The target is a DUF1877 domain-containing protein from Actinomycetes, possibly a single domain of it, with the sequence: MSVITTYVRLRPDELAELRGLLVESPAEALEYADDLRMDDRGMDSGKAWDGLRHLLAKLAPPVDVISGGEPLTAGAWSADAPRLLTAEQVTAAAHFLSGTPFTSLARHYDPAELTLANVYPEAIWDEDWALEYLEDSYGNLVALFQAAAAGNEPIILWKS

The starting design is an 88-residue minibinder: KKLKEKKKIKKFLEERKPDLKKPGMGEKFLEKVLSNPGITEEVKKMAKDLIENGEIEINEEDEEDEDDDEEIARLEAAKPHLRDILPF

The two are predicted to dock like this:
């Protein structure tokens, strides 16, 4: 079973709208989030999420941008319930990420360790392209958090 | 609703374009897509367009009619199939 992580930044009024939709219909809430994503307000980390989580954890980040935040609702709208990073958490994360070049993550990149720790996806850590894949996804993640912080916006994230 | 699902699939594929351009990746991906019976011919064409031409074109004028529920369901199911095929 494949798992990807999706992120969307949104304004406080859009978050309020989403919360209302979640009470009435998780399917409509997901559609609303998809619409925002289609409007260049999101990013798809693909299967890079667990590798990035593993490497970032070694750097003592102030916020876990992969698995952190709080559940937005008790019920899942896809594989899992969406999680909320508040505007304050996003700002703290963006400051950390902006000061943390990928080379800081790459120093901890060890395919054997990732494999032994069962970091998802298990099959890629022997591949020559895996590190560059993490680097590209990290760049996109940093850009999203920077844009959100600039607008004082929360971010929602979910696995699907 | 049909057009909206096509646009979601296009975005999903385009986000993976840099990884698909790595040596050997596009060819392996396209082979698996074209041989997958769970993927519609339209999605197969999108994948082929991306790998061979670097671009995917969707005709937005096709959203005029109410679509077959089965066709929409097959489009919705295409993304999980694509996720399983892709290592990223």

The site includes an acidic helical stretch of the target (E31, D34 and D35, beside R37 and M38), strand and loop residues S2, I4, D44 and K47, and a helical patch bearing W129, E132, Y133 and D136. The binder meets it with helix 1, the following loop and helix 2, and with helix 4 and its C-terminal tail. All structures and changes in binding described here are computed, and none has been measured. Each variant is compared with the baseline, the best design up to that point.

R16F replaces an arginine in binder helix 1 that forms a salt bridge with target D44. The variant's predicted interaction loses strength against the baseline. F16 finds no steady partner, and binder K4 loses its bridges to target E31 and D35. New contacts elsewhere, including binder K22 and M25 against target Y133, apparently cannot make up for the lost charge pairs.

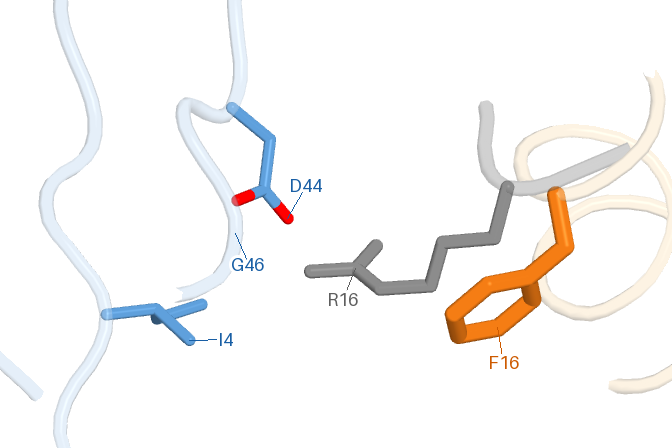
R16F near target I4, D44 and G46, with the old side chain gray, the new one orange and target residues blue, as in the other close-ups. Throughout, dashed lines are the polar contacts of just the one model drawn; a bond that most other predictions lack is treated as absent in the text.

K11E and R16N together alter helix 1, where K11 rests against target R37 and M38 and R16 pairs with D44. If both are applied, binding is predicted to fall sharply. No reliable bound arrangement emerges. Asparagine cannot keep the salt bridge, which may contribute, but the effects of the two edits cannot be separated here.

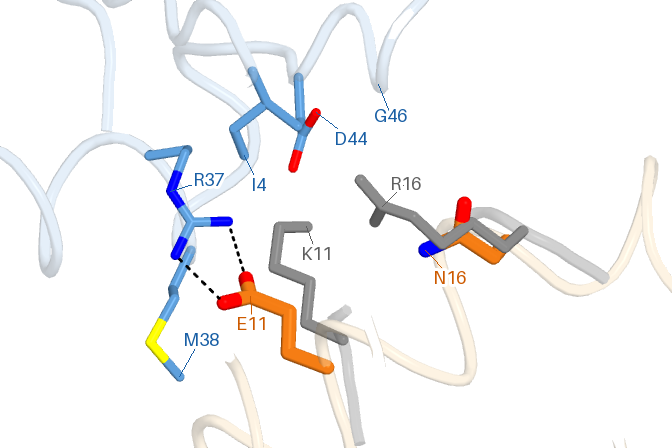
K11E and R16N with target I4, R37, M38, D44 and G46.

K8R exchanges a helix 1 lysine that bridges to target E31 and D34. Swapping it in is expected to leave an about equally good binder. R8 pairs with D35 instead and leans on M38, suggesting that this acidic stretch offers alternative partners to a long, positive side chain.

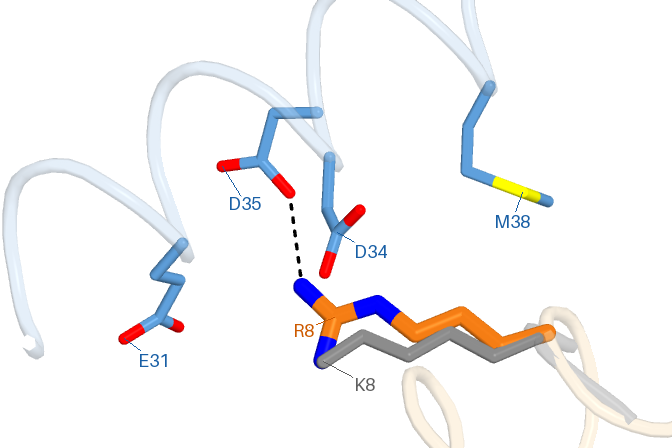
K8R beside target E31, D34, D35 and M38.

R16G removes the binder side chain that pairs with target D44. The modelled interaction is far weaker than the baseline's, and the binder has no dependable placement. As with phenylalanine, the salt bridge is impossible; glycine may also loosen helix 1, which could explain the larger loss.

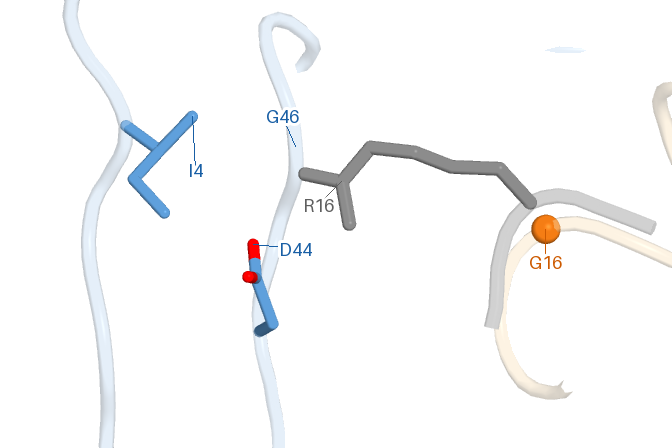
R16G near target I4, D44 and G46.

K11M and P87T change the lysine lying against target R37 and M38 and a tail proline lying against target W129. With these edits, predicted binding drops steeply. The complex cannot be modelled with confidence, so the contacts offer no explanation, and either edit or both could be responsible.

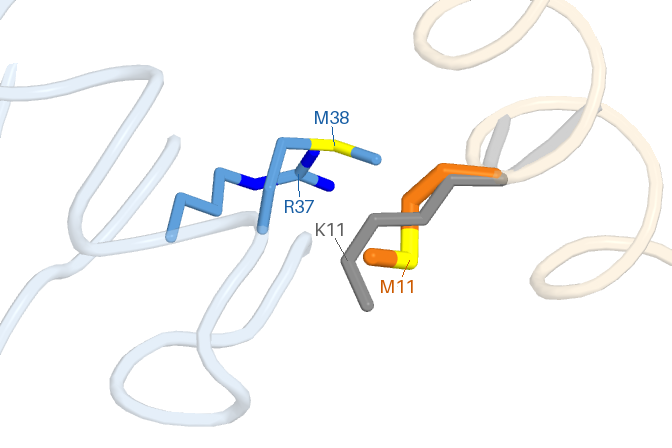
K11M by target R37 and M38, with the variant laid onto the earlier design's pose.

L86E alters a tail residue whose backbone hydrogen-bonds to target K47. Introducing it is predicted to make a much weaker binder, with no trustworthy bound structure. Glutamate might seem a natural partner for lysine, but the original bond uses the main chain. Leucine may help hold the tail in a shape that a charged side chain disfavors.

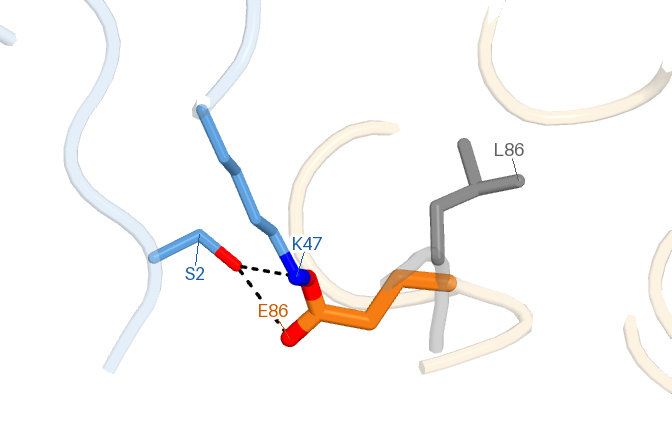
L86E with target S2 and K47.

P87H replaces the tail proline that sits on target W129. The computed interaction loses a great deal of strength. H87 only grazes target K47, P121, I124 and W129. Proline restricts the backbone and fits well against aromatic rings, and histidine probably sacrifices both that shape and the close packing.

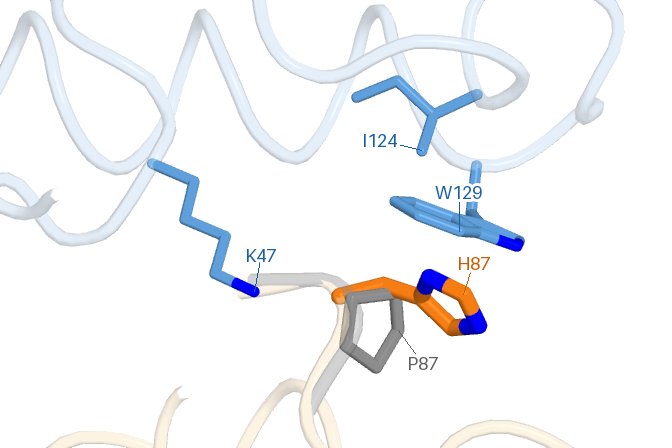
P87H among target K47, I124 and W129.

K11E and F12Y change neighbors in helix 1: K11 lies against target R37 and M38, while F12 just brushes I4 and D44. If the pair is applied, binding is expected to go down. E11 forms a salt bridge with R37 and keeps the M38 contact, but binder E15 loses its own bridge to R37, and Y12 remains marginal. The new charge pair seems merely to replace an existing one, although neither edit can be blamed individually.

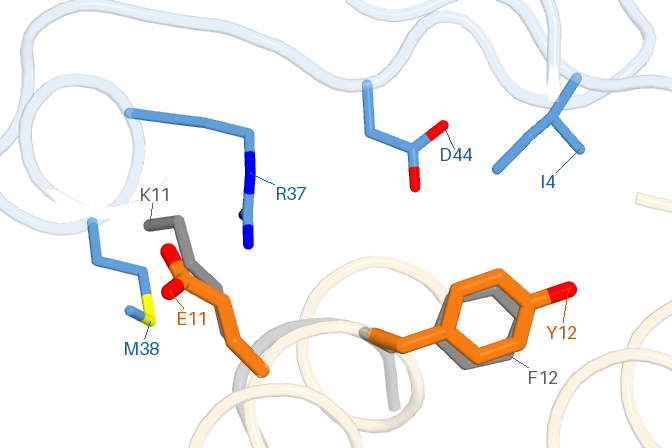
K11E and F12Y with target I4, R37, M38 and D44.

M25W enlarges a helix 2 residue that packs against target W129. The substitution leaves a far weaker binder in the prediction. W25 still meets W129, while the bond between the backbones of binder F88 and target K47 disappears. A rigid indole may fit less well than flexible methionine beside the tail, though the contacts alone do not account for so large a loss.

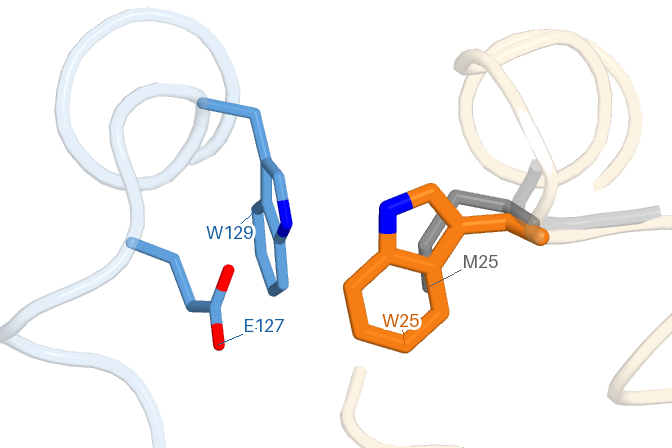
M25W beside target E127 and W129.

K79L changes a helix 4 residue with no lasting target contact. The predicted interaction keeps roughly the strength of the baseline. L79 also stays clear of the target. The backbone-to-backbone bond from binder F88 to target K47 is lost here too, so that bond appears dispensable and is unlikely to explain the M25W result by itself.

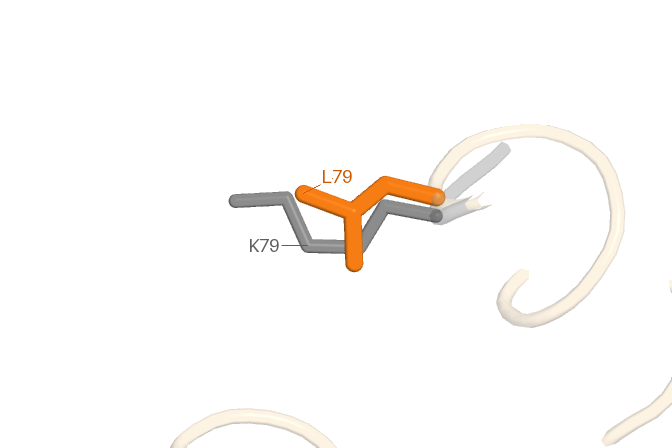
K79L, with no target residue close enough to be drawn.

R83K edits a helix 4 arginine that packs on target I4 and hydrogen-bonds through its backbone to S2 and K47. With this edit, binding is predicted to go up, and the variant becomes the baseline. K83 retains those contacts, adds packing against S2 and hydrogen-bonds to the backbone of S160, the last residue of the target chain. The compact amine probably fits this spot better than arginine's broad guanidinium group, while preserving the charge.

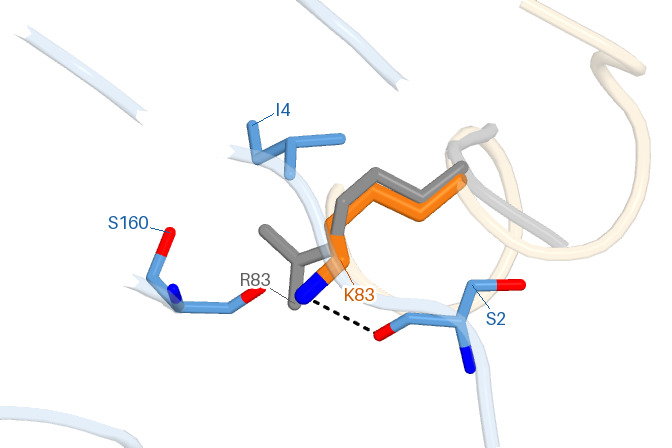
R83K with target S2, I4 and S160.

K11A and D19A, made on the R83K baseline, shorten two helix 1 residues. Here K11 contacts target M38, and D19 lies against Y133, close to the like charge of D136. Swapping in the alanines is expected to give a weaker binder. A11 still touches M38, but A19 has no steady contact. Binder E15 loses its bridge to target R37, while binder K22 gains one to E132. Lost packing and the missing R37 bridge may outweigh any relief of repulsion, but the edits share the result.

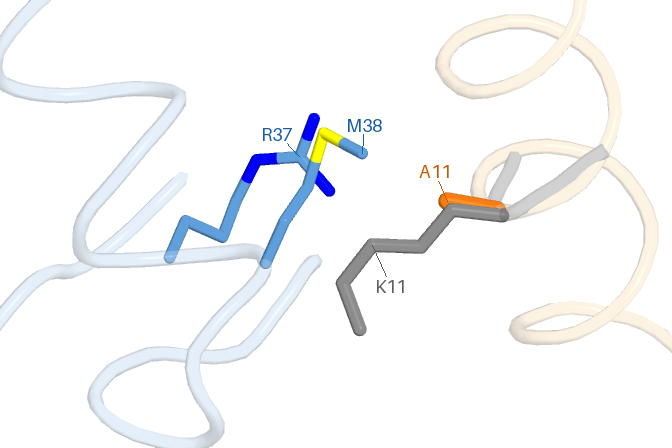
K11A next to target R37 and M38.

L86Y and P87W put large aromatic residues in the tail, where the L86 backbone bonds to target K47 and P87 rests on W129. The modelled interaction is much weaker than the baseline's. Both local contacts survive, yet the backbone hydrogen bonds from binder K83 to target S2 and from binder F88 to target Y133 are lost. The added bulk, or the loss of proline's rigidity, plausibly shifts the tail.

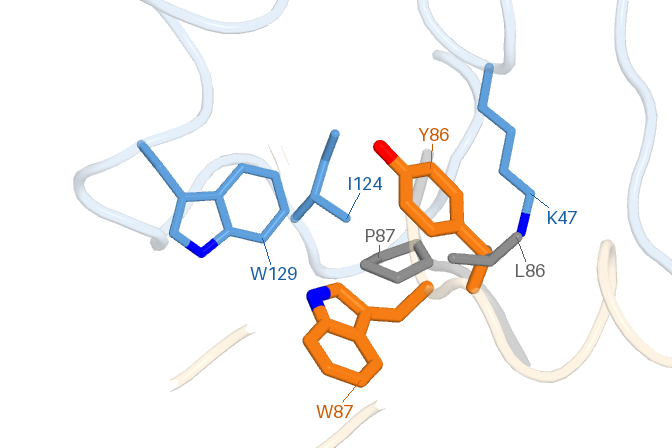
L86Y and P87W with target K47, I124 and W129.

D62E lengthens an acidic residue in a binder loop that makes no steady contact with the target. If it is applied, predicted binding stays about level. E62 likewise finds no partner, as might be expected of a conservative edit away from the interface.

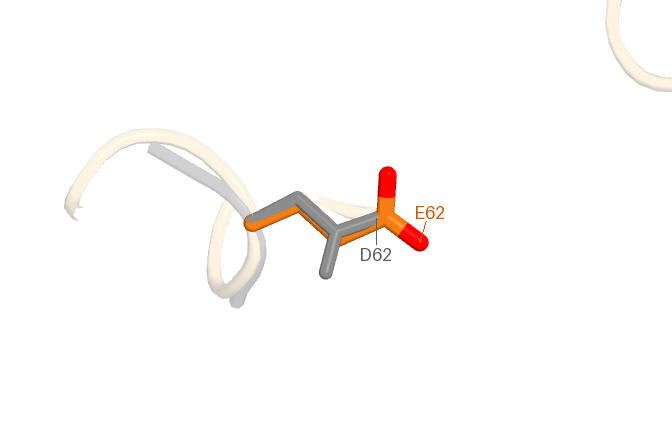
D62E, with no target residue near enough to be shown.

K8R and F88D alter the lysine bridging to target E31 and D34 and the binder's terminal phenylalanine, which packs on W129 and Y133 and bonds to Y133 through its backbone. Together they are predicted to leave a far weaker binder, for which no convincing complex is found. Since K8R alone was about neutral on the starting design, F88D is the likelier cause: it puts a small, charged group where a ring met an aromatic surface.

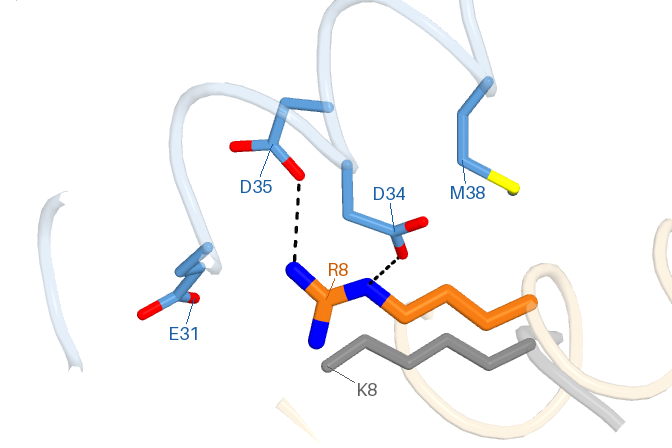
K8R near target E31, D34, D35 and M38.

D19F replaces the helix 1 aspartate that touches target Y133 and sits near D136. The computed interaction holds about the same strength as the baseline's. F19 packs against E132, Y133 and D136, and binder K22 trades packing on E132 for a salt bridge, while binder K11 comes near the like charge of target R37. Removing the repulsion at position 19 and adding a nonpolar ring seem insufficient on this partly acidic surface.

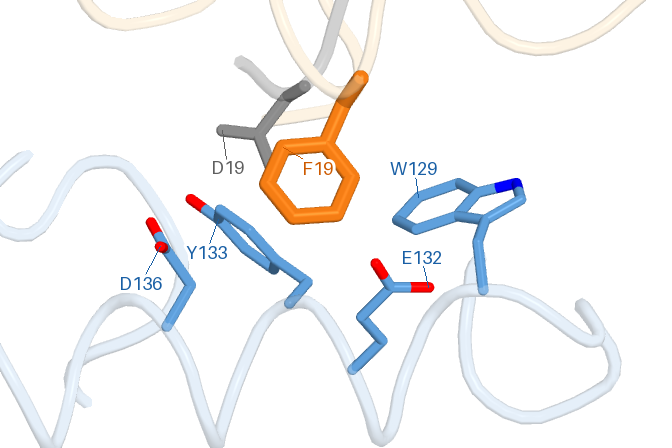
D19F against target W129, E132, Y133 and D136.

P18K and D19Y change adjacent helix 1 residues: P18 has no steady target contact, and D19 lies on target Y133 near D136. With both applied, binding is predicted to rise, and the variant becomes the baseline. K18 forms salt bridges with E132 and D136. Y19 packs on W129, E132 and Y133, and hydrogen-bonds to D136 and to the backbones of E132 and Y133. Binder K22 again bridges to E132. The comparison with D19F suggests that polar partners for the acids matter, but it cannot apportion the gain among the lysine's charge, the removal of a helical proline and the tyrosine's hydroxyl.

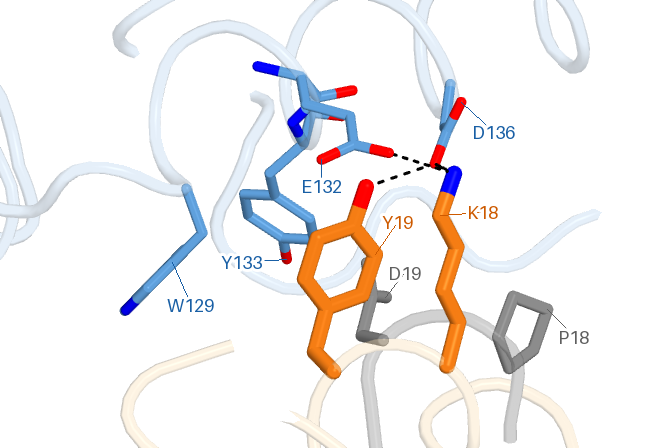
P18K and D19Y with target W129, E132, Y133 and D136.

The best design overall carries P18K, D19Y and R83K. It is predicted to bind far better than the starting design, and its interface is modelled with confidence. Its sequence is: KKLKEKKKIKKFLEERKKYLKKPGMGEKFLEKVLSNPGITEEVKKMAKDLIENGEIEINEEDEEDEDDDEEIARLEAAKPHLKDILPF

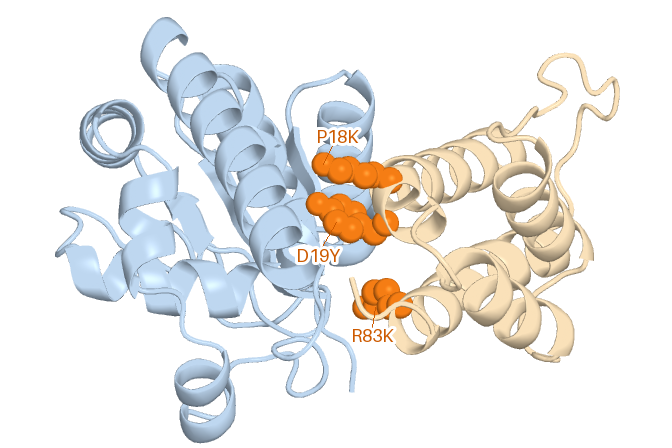
The whole final complex, with the target pale blue, the binder pale orange and side chains that differ from the start as orange spheres.

For this target, the predictions favor a helix 1 that presents positive side chains to the acidic surface: K4 and lysine or arginine at position 8 toward target E31, D34 and D35, and especially R16 toward D44. Binder E15 supplies the opposite charge for target R37, and no variant that replaced K11 improved on its baseline, although each carried another edit. At the target's E132, Y133 and D136 patch, the favored combination is K18 with Y19, which joins charge pairing, aromatic packing and hydrogen bonding. Lysine is preferred to arginine at binder position 83, beside target S2, I4 and S160.

Around target K47, W129 and Y133, the predictions favor keeping the binder's nonpolar M25, L86, P87 and F88, along with the tail's backbone bonds to K47 and Y133. They argue against acidic residues at 86 or 88, replacing the proline at 87, adding aromatic bulk at 25 or at 86 and 87 together, and removing the charge at 16. The edits at positions 62 and 79, away from the interface, offer no predicted gain.